The starting design is a nanobody modelled against a putative pterin-4-alpha-carbinolamine dehydratase from Rhodospirillales. Its CDR loops rest mainly on a helical face of the target, while its framework lies along the target's proline-rich tail.

Target sequence: MTPQAPTMQELAGKTCEPCRGGIPPMDRAMASSYLVQVPGWALKEDPDRIERDFKFPDFVQAQAFANQVGDLCEAEGHHAEIRFGWGHCSVAFWTHKIRGLHENDFVMAAKVNGLAEAPSVPASVGTSPPPYVQGA

Starting nanobody: QVQLVESGGGLVQAGDSLRLSCAASGRINSAMALGWFRQAPGKERERVASIRIVGGSTDYADSVKGRFTISRDNAKRTLYLQMNTLKPEDTAVYYCAAVNVLNKYYWGQGTQVTVSS

In silico complex, binder last:
């Protein structure tokens, strides 16, 4: 039996670990168990990757989402292929160094799902005024 | 990086209206949400209103619903807060904020709103 994959909440809470290569990519059974935990993503080939298409009402909304995904990827050090146009944005992950899928790809998919679910702005944030930040 | 500059604060009488503006520069498109917060002396900074960049949904504190309206002008890169029927309880420093995909907040300098009876 393939060990249970982390839940989407557990995956979204992880930090991507640098992949040095030299390990095999996930086999299909392992990838399938992880895929269950990230709704909306599909397994694709050439290359072996996971992919999700997001729909939007226009180009500006698709572009805004693509930019959010890009910033998330840059912060995690694990990058997607992103395509967008009028009304859509497609996001794909795989780990180039192993030419296939790694847990990091599913960590990123979970975090991208979190973006799509519209995180709330908290009702309050501390009692001290923030330092004024100008420039930089 | 995102820079935020508020304007439009001042001293007004109860019942008056006031519009706050927040000029944004930098990579505002990468923010998840923009909002207005306020802080009275000795109190926590509280959300007044927010708007999501993707989808445009808005949220308001119960104390301002029906009186305040948040809006954006993408062409001018400006966030607004229209404040109608102001009350002395609305007296606070108002801050424009942006929150990014890592939940990091960027704050403006703040603008004072004082509502006298």
């Amino acid at each position: 039996m393939t060990p249970q994959a982390p839940t989407m909440q557990e995956l979204a809470g992880k930090t991507c670990e640098p992949c040095r290569g030299g390990i095999p990519p996930m086999d299909r059974a392992m990838a399938s168990s992880y895929l269950v935990q990230v709704p909306g993503w599909a397994l694709k080939e050439d290359p072996d990757r996971i992919e999700r298409d997001f729909k939007f009402p226009d180009f500006v909304q698709a572009q805004a989402f693509a930019n959010q995904v890009g910033d998330l990827c840059e912060a995690e050090g694990h990058h997607a292929e992103i395509r967008f146009g009028w009304g859509h944005c497609s996001v794909a992950f795989w780990t180039h160094k192993i030419r296939g899928l790694h847990e990091n790809d599913f960590v990123m998919a979970a975090k991208v799902n979190g973006l799509a679910e519209a995180p709330s702005v908290p009702a309050s944030v501390g009692t001290s005024p923030p330092p004024y930040v100008q420039g930089a | 990086q995102v820079q935020l500059v508020e304007s439009g604060g001042g001293l007004v009488q109860a019942g008056d209206s006031l519009r706050l503006s927040c000029a944004a520069s930098g990579r505002i498109n990468s923010a998840m949400a923009l909002g207005w917060f306020r802080q009275a002396p000795g109190k926590e900074r509280e959300r007044v209103a927010s708007i999501r960049i993707v989808g445009g949904s808005t949220d308001y504190a119960d104390s301002v619903k029906g009186r305040f309206t948040i809006s954006r002008d993408n062409a001018k890169r400006t966030l607004y807060l229209q404040m109608n029927t102001l009350k002395p309880e609305d007296t606070a420093v108002y801050y424009c904020a942006a929150v990014n995909v890592l939940n990091k907040y960027y704050w403006g300098q703040g603008t004072q709103v004082t509502v006298s009876s």

Numbering is sequential along each chain and follows no antibody scheme. On the helices, binder R27 forms a salt bridge with target D71, binder V54 nestles against target F56, A64 and F65, and binder V101 meets target Q68, D71, L72 and L115. The binder's backbone hydrogen-bonds to target Q61 and Q68. Along the tail, binder M32 touches target P119, and binder F37, R45, R47 and W107 line the stretch beyond it.

All structures and binding outcomes here come from prediction, and none has been measured.

## Round 1: M32Y

What happens when M32, in the binder's CDR1, becomes tyrosine?

The variant is far more likely to bind, by the model, and becomes the working design. Methionine touches only target P119, whereas tyrosine lies against target L115, A118 and P119 and hydrogen-bonds to the P119 backbone. Binder R52 also gains a hydrogen bond to the backbone of target A118. Tyrosine probably suits this spot because its ring covers nonpolar side chains while its hydroxyl can reach exposed backbone.

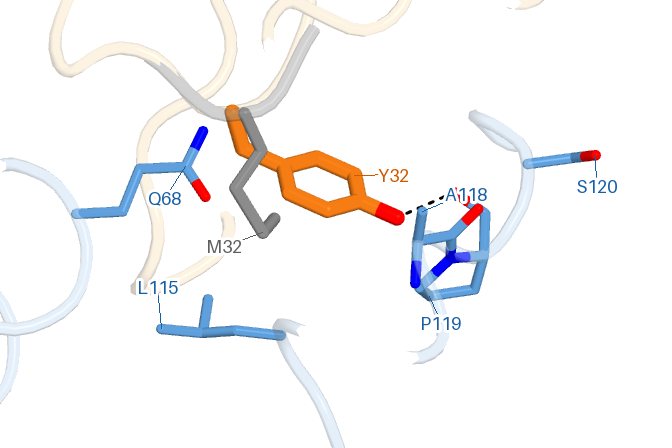
M32Y, with the old side chain in gray, the new one in orange, and target residues including L115, A118 and P119 in blue. Dashes in these pictures mark polar contacts in a single prediction; the text goes by what most predictions agree on, which may be fewer bonds.

## Round 2: N103S

How does the design respond to N103S in its CDR3?

The substitution is predicted to boost binding and is carried forward. Neither asparagine nor serine keeps a lasting contact with the target, so the contacts do not explain the gain.

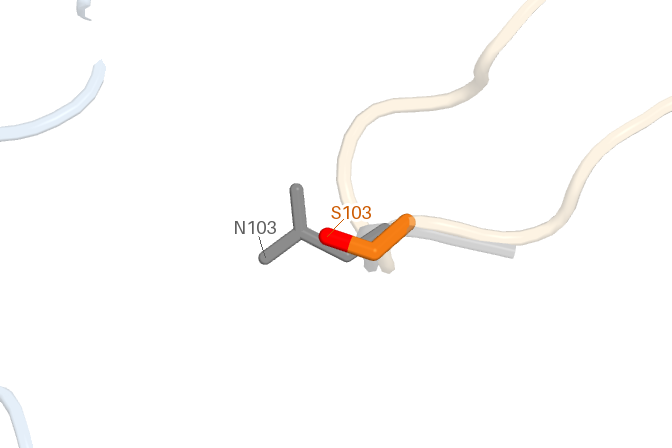
N103S, with no target residue near enough to draw.

## Round 3: Y32R

What does arginine do in place of binder Y32?

It is predicted to diminish binding greatly, so tyrosine stays. Arginine still touches target L115, but hydrogen-bonds to the backbone of target E117 and gives up target A118 and P119. The nanobody shifts, and its framework residues E44, R45 and R47 each lose a hydrogen bond to the tail. A flexible, charged chain seems a poor stand-in for the flat ring.

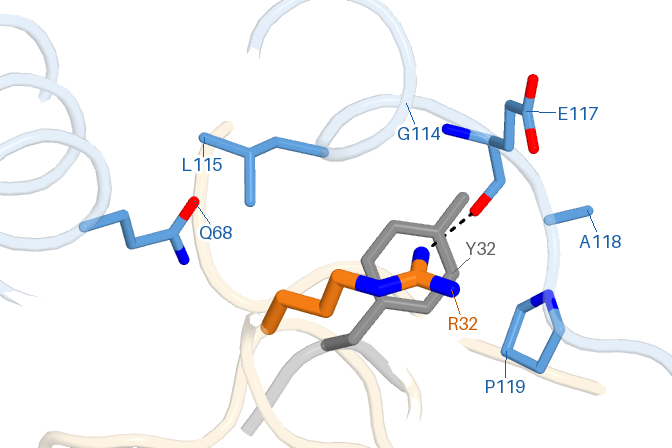
Y32R beside target L115, E117, A118 and P119.

## Round 4: S30Y, R52T, V54I and V101N

What follows from changing all three CDRs with S30Y, R52T, V54I and V101N?

By the model, the result is much less likely to bind, and it is set aside. It cannot be placed reliably on the target, leaving only the old contacts as clues. V101N puts a polar amide where valine met target L72 and L115, and R52T removes the arginine that reached the backbone of target A118. Either could be costly, but the four effects cannot be separated.

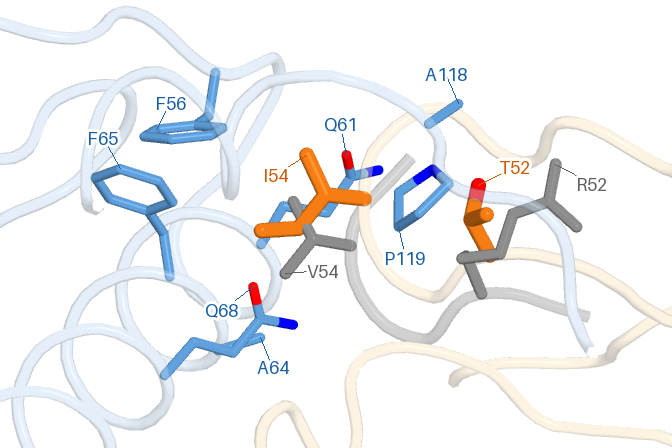
V54I and R52T with target F56, A64, F65, A118 and P119.

## Round 5: Y32N

How does a small polar side chain, introduced by Y32N, compare with the binder's tyrosine?

The model makes this variant far less likely to bind, and it is dropped. No dependable bound arrangement emerges. Asparagine can form hydrogen bonds, but is probably too short and polar to cover target L115, A118 and P119.

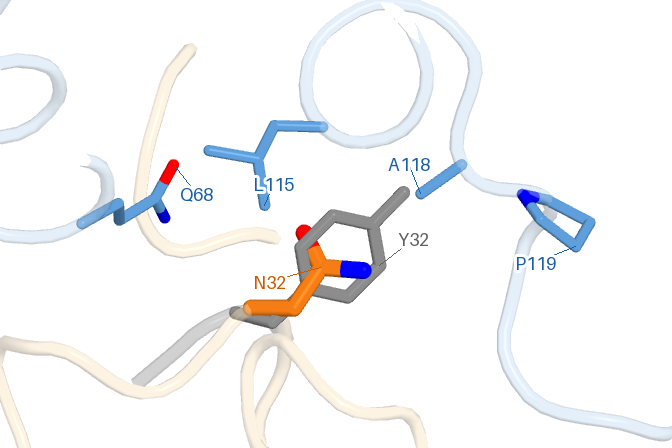
Y32N near target Q68, L115, A118 and P119.

## Round 6: Y32E

What if Y32E gives the same binder position a negative charge?

Glutamate is predicted to diminish binding sharply and is not kept. The placement is again uncertain. A carboxylate is costly to strip of water, which may make it unsuited to the nonpolar patch that tyrosine covers.

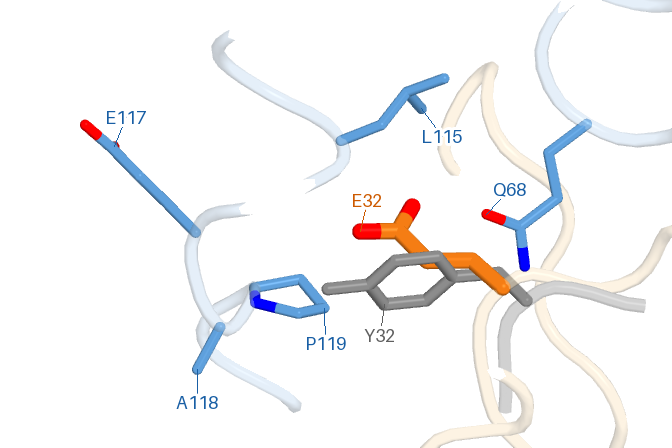
Y32E near target L115, E117, A118 and P119.

## Round 7: A31H, V54S, G55E and Y105T

What comes of combining A31H, V54S, G55E and Y105T in the binder?

Together they are predicted to diminish binding greatly, and the working design stands. The new contacts cannot be read with confidence. Beforehand, binder A31 and G55 bond through their backbones to target Q68 and Q61, binder V54 sits by target F56 and F65, and binder Y105 covers target V121 and V125. Crowding at the first two positions and lost nonpolar packing at the others are both plausible, though neither is isolated.

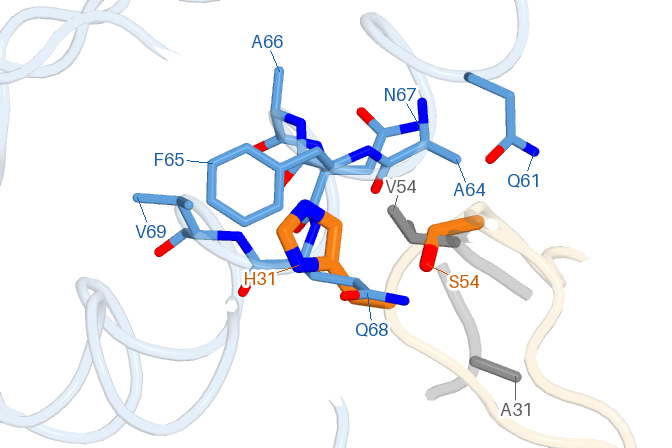
A31H and V54S laid onto the earlier design's pose, with target Q61, A64, F65 and Q68.

## Round 8: V54Y

How does the binder fare with an aromatic ring in CDR2, through V54Y?

It is far less likely to bind, by the model, so valine remains. The variant finds no convincing position on the target. Valine fits against target F56, A64 and F65, between two binder residues whose backbones bond to target Q61, and there may be no room for a tyrosine.

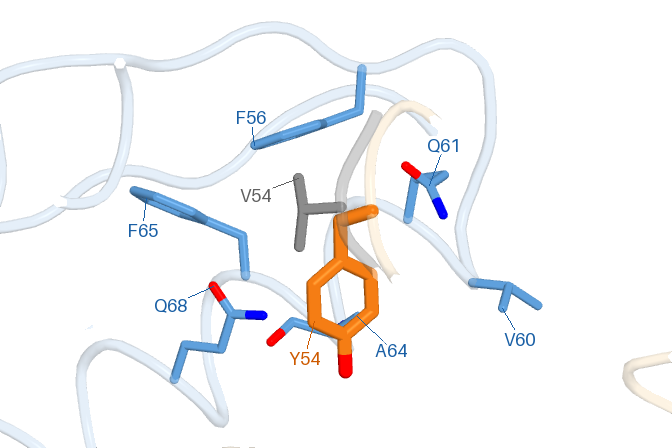
V54Y laid onto the earlier design's pose, with target F56, Q61, A64 and F65.

## Round 9: N29S

What is the effect of shortening a CDR1 side chain with N29S?

This is predicted to diminish binding, and N29 is retained. Asparagine only grazes target A64 and N67, while serine makes no persistent contact. Binder Q3 also parts from target Q134. These small losses may contribute, but they are a thin explanation.

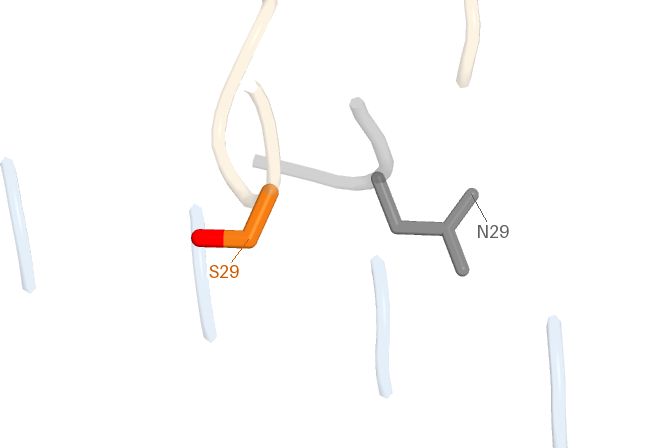
N29S, with no target residue within drawing distance.

## Round 10: S30H, S57D, N100S and Y106F

What do the binder substitutions S30H, S57D, N100S and Y106F do together?

They are predicted to boost binding, and all four enter the working design. Where serine merely brushes the helix, binder H30 rests on target N67 and D71 and hydrogen-bonds to the latter. Binder positions 57 and 100 have no stable contact before or after, Y106F loses one with target V133, and binder R52 gains packing against target A118. The histidine ring, offering both surface and a partner for the carboxylate, is a plausible contributor, but is never tested alone.

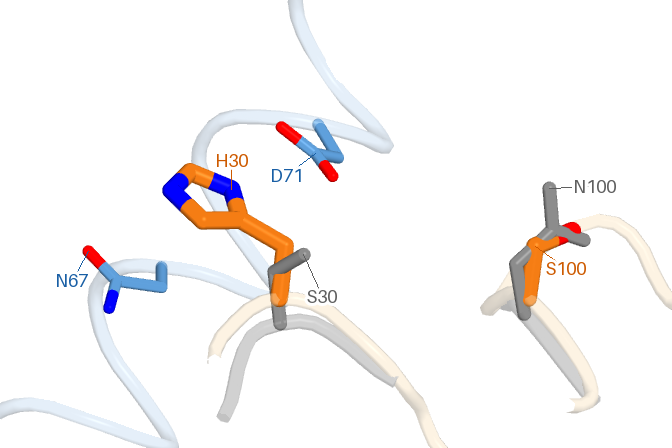
S30H and N100S with target N67 and D71.

## Round 11: Y32R

How does Y32R behave in this updated binder?

Once more the variant is much less likely to bind, by the model, and is discarded. Arginine touches target L115 and now bonds to the backbone of target G114, while the contacts with target A118 and P119 vanish. A backbone hydrogen bond elsewhere apparently cannot replace what tyrosine provides.

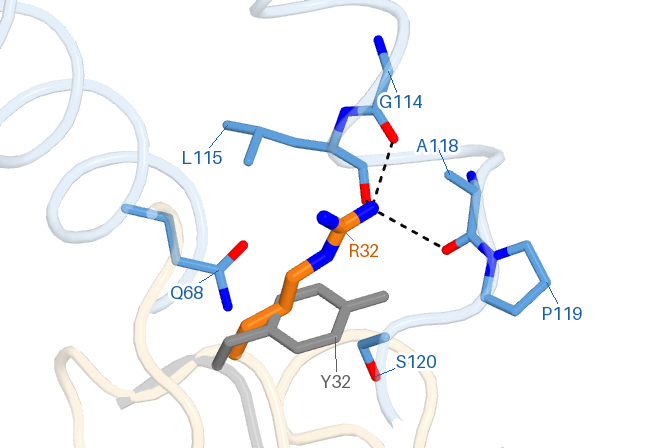
Y32R with target G114, L115, A118 and P119.

## Round 12: Y32I

What about a branched, nonpolar side chain in the binder, through Y32I?

Isoleucine is predicted to diminish binding steeply, so Y32 stays. It touches target Q68 and P119, but loses target L115 and A118 along with the hydrogen bond. Hydrophobicity alone appears insufficient.

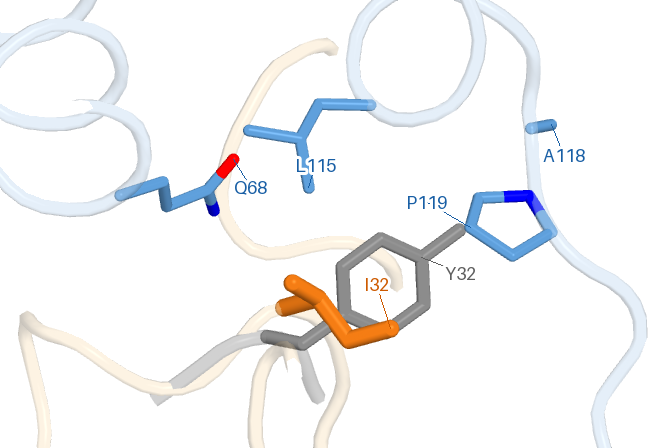
Y32I beside target Q68, L115, A118 and P119.

## Round 13: Y32K

What changes when binder Y32 becomes lysine?

The design becomes far less likely to bind, by the model, and lysine is rejected. It only skims target Q68 and P119. Binder R52 picks up a hydrogen bond to the backbone of target L115, but this seems not to offset the missing ring and hydroxyl.

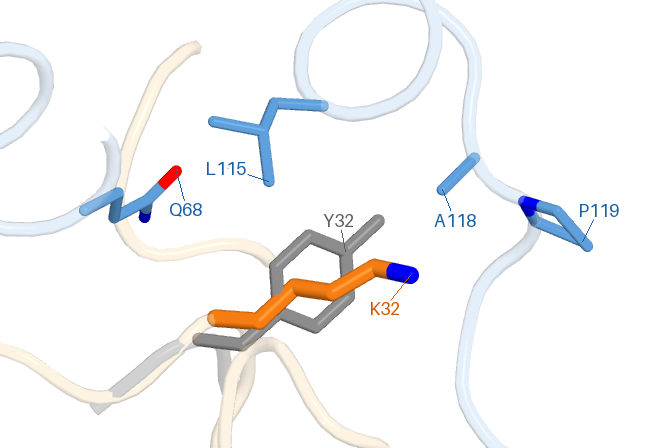
Y32K beside target Q68, L115, A118 and P119.

## Round 14: A31S, Y32F, R52F and D59T

Where do A31S, Y32F, R52F and D59T leave the binder?

The set is predicted to diminish binding greatly and is not adopted. Binder S31 preserves the backbone bond to target Q68, binder F52 lies along target P119 to V121, and D59T gives up a faint contact with target S120. Binder F32 retains target L115 and P119 but loses target A118 and the hydrogen bond. That fits a role for tyrosine's hydroxyl, although three accompanying substitutions prevent a firm conclusion.

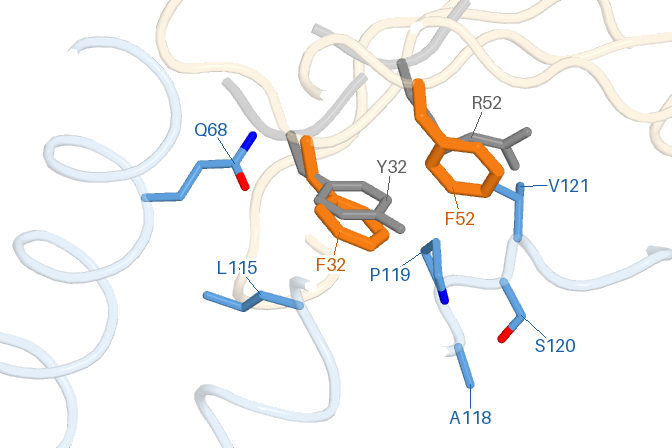
Y32F and R52F with target L115, A118, P119, S120 and V121.

## Round 15: G55N

What results from adding a side chain to the binder's CDR2 with G55N?

By the model, the variant is far less likely to bind, and glycine is kept. Binder positions 53 and 55 both lose their backbone hydrogen bonds to target Q61, and asparagine makes only glancing contact with target Q61 and A118. Glycine may allow a loop shape that aims the backbone at that glutamine.

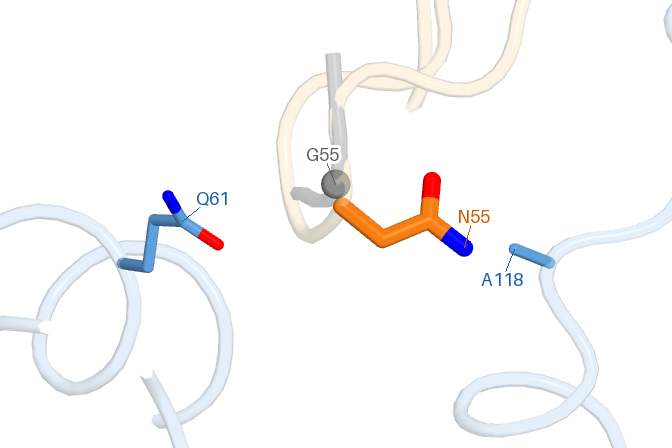
G55N with target Q61 and A118.

## Round 16: Y32L, R52K, G55H and D59F

How does the binder respond to Y32L, R52K, G55H and D59F?

The combination is predicted to diminish binding sharply, leaving the working design unchanged. Binder H55 keeps the backbone bond to target Q61 and reaches target F56, so that bond does not strictly require glycine. However, binder L32 and K52 touch the region around target L115 and P119 only lightly, and binder F59 has no consistent partner. A looser hold on the start of the tail is a possible cause, but no single substitution can be blamed.

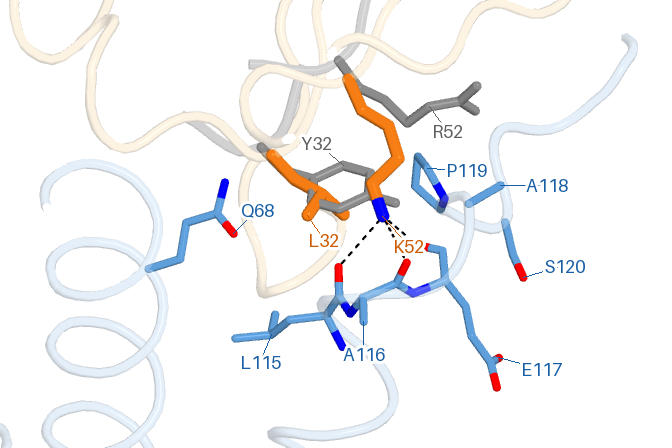
R52K and Y32L with target Q68 and L115 through S120.

## What this target wants

The best design is the one from round 10, carrying S30H, M32Y, S57D, N100S, N103S and Y106F. By the model, it is far more likely to bind than the starting design, and its interface is predicted with confidence.

Final nanobody: QVQLVESGGGLVQAGDSLRLSCAASGRINHAYALGWFRQAPGKERERVASIRIVGGDTDYADSVKGRFTISRDNAKRTLYLQMNTLKPEDTAVYYCAAVSVLSKYFWGQGTQVTVSS

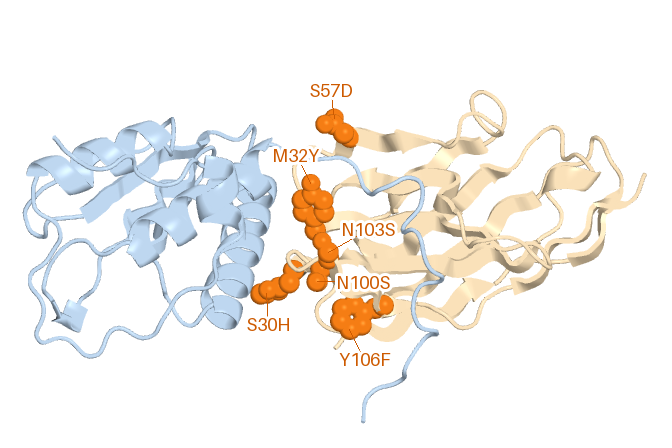
The final complex, with the target in pale blue, the binder in pale orange, and side chains that differ from the start as orange spheres.

The predictions most clearly favor tyrosine at binder position 32, where it covers target L115, A118 and P119 and hydrogen-bonds to the P119 backbone. The charged, small polar and aliphatic alternatives tried there all fare much worse.

On the helices, they favor a compact nonpolar V54 in the binder against target F56, A64 and F65, with binder G55 presenting backbone to target Q61 and binder N29 preferred over serine. The best design also meets target D71 with binder R27 and H30, target Q68 with the backbone of binder A31, and target L72 and L115 with the nonpolar binder V101. Binder R47, R52, Y105 and W107 hold the tail with long or aromatic side chains. None of these further positions is tested singly, so their requirements are less certain. Away from the contacts, serine is favored at binder position 103 for reasons that remain unclear.

The predictions argue against replacing binder Y32, putting a bulky ring at position 54, or disturbing the CDR2 backbone bonds to target Q61.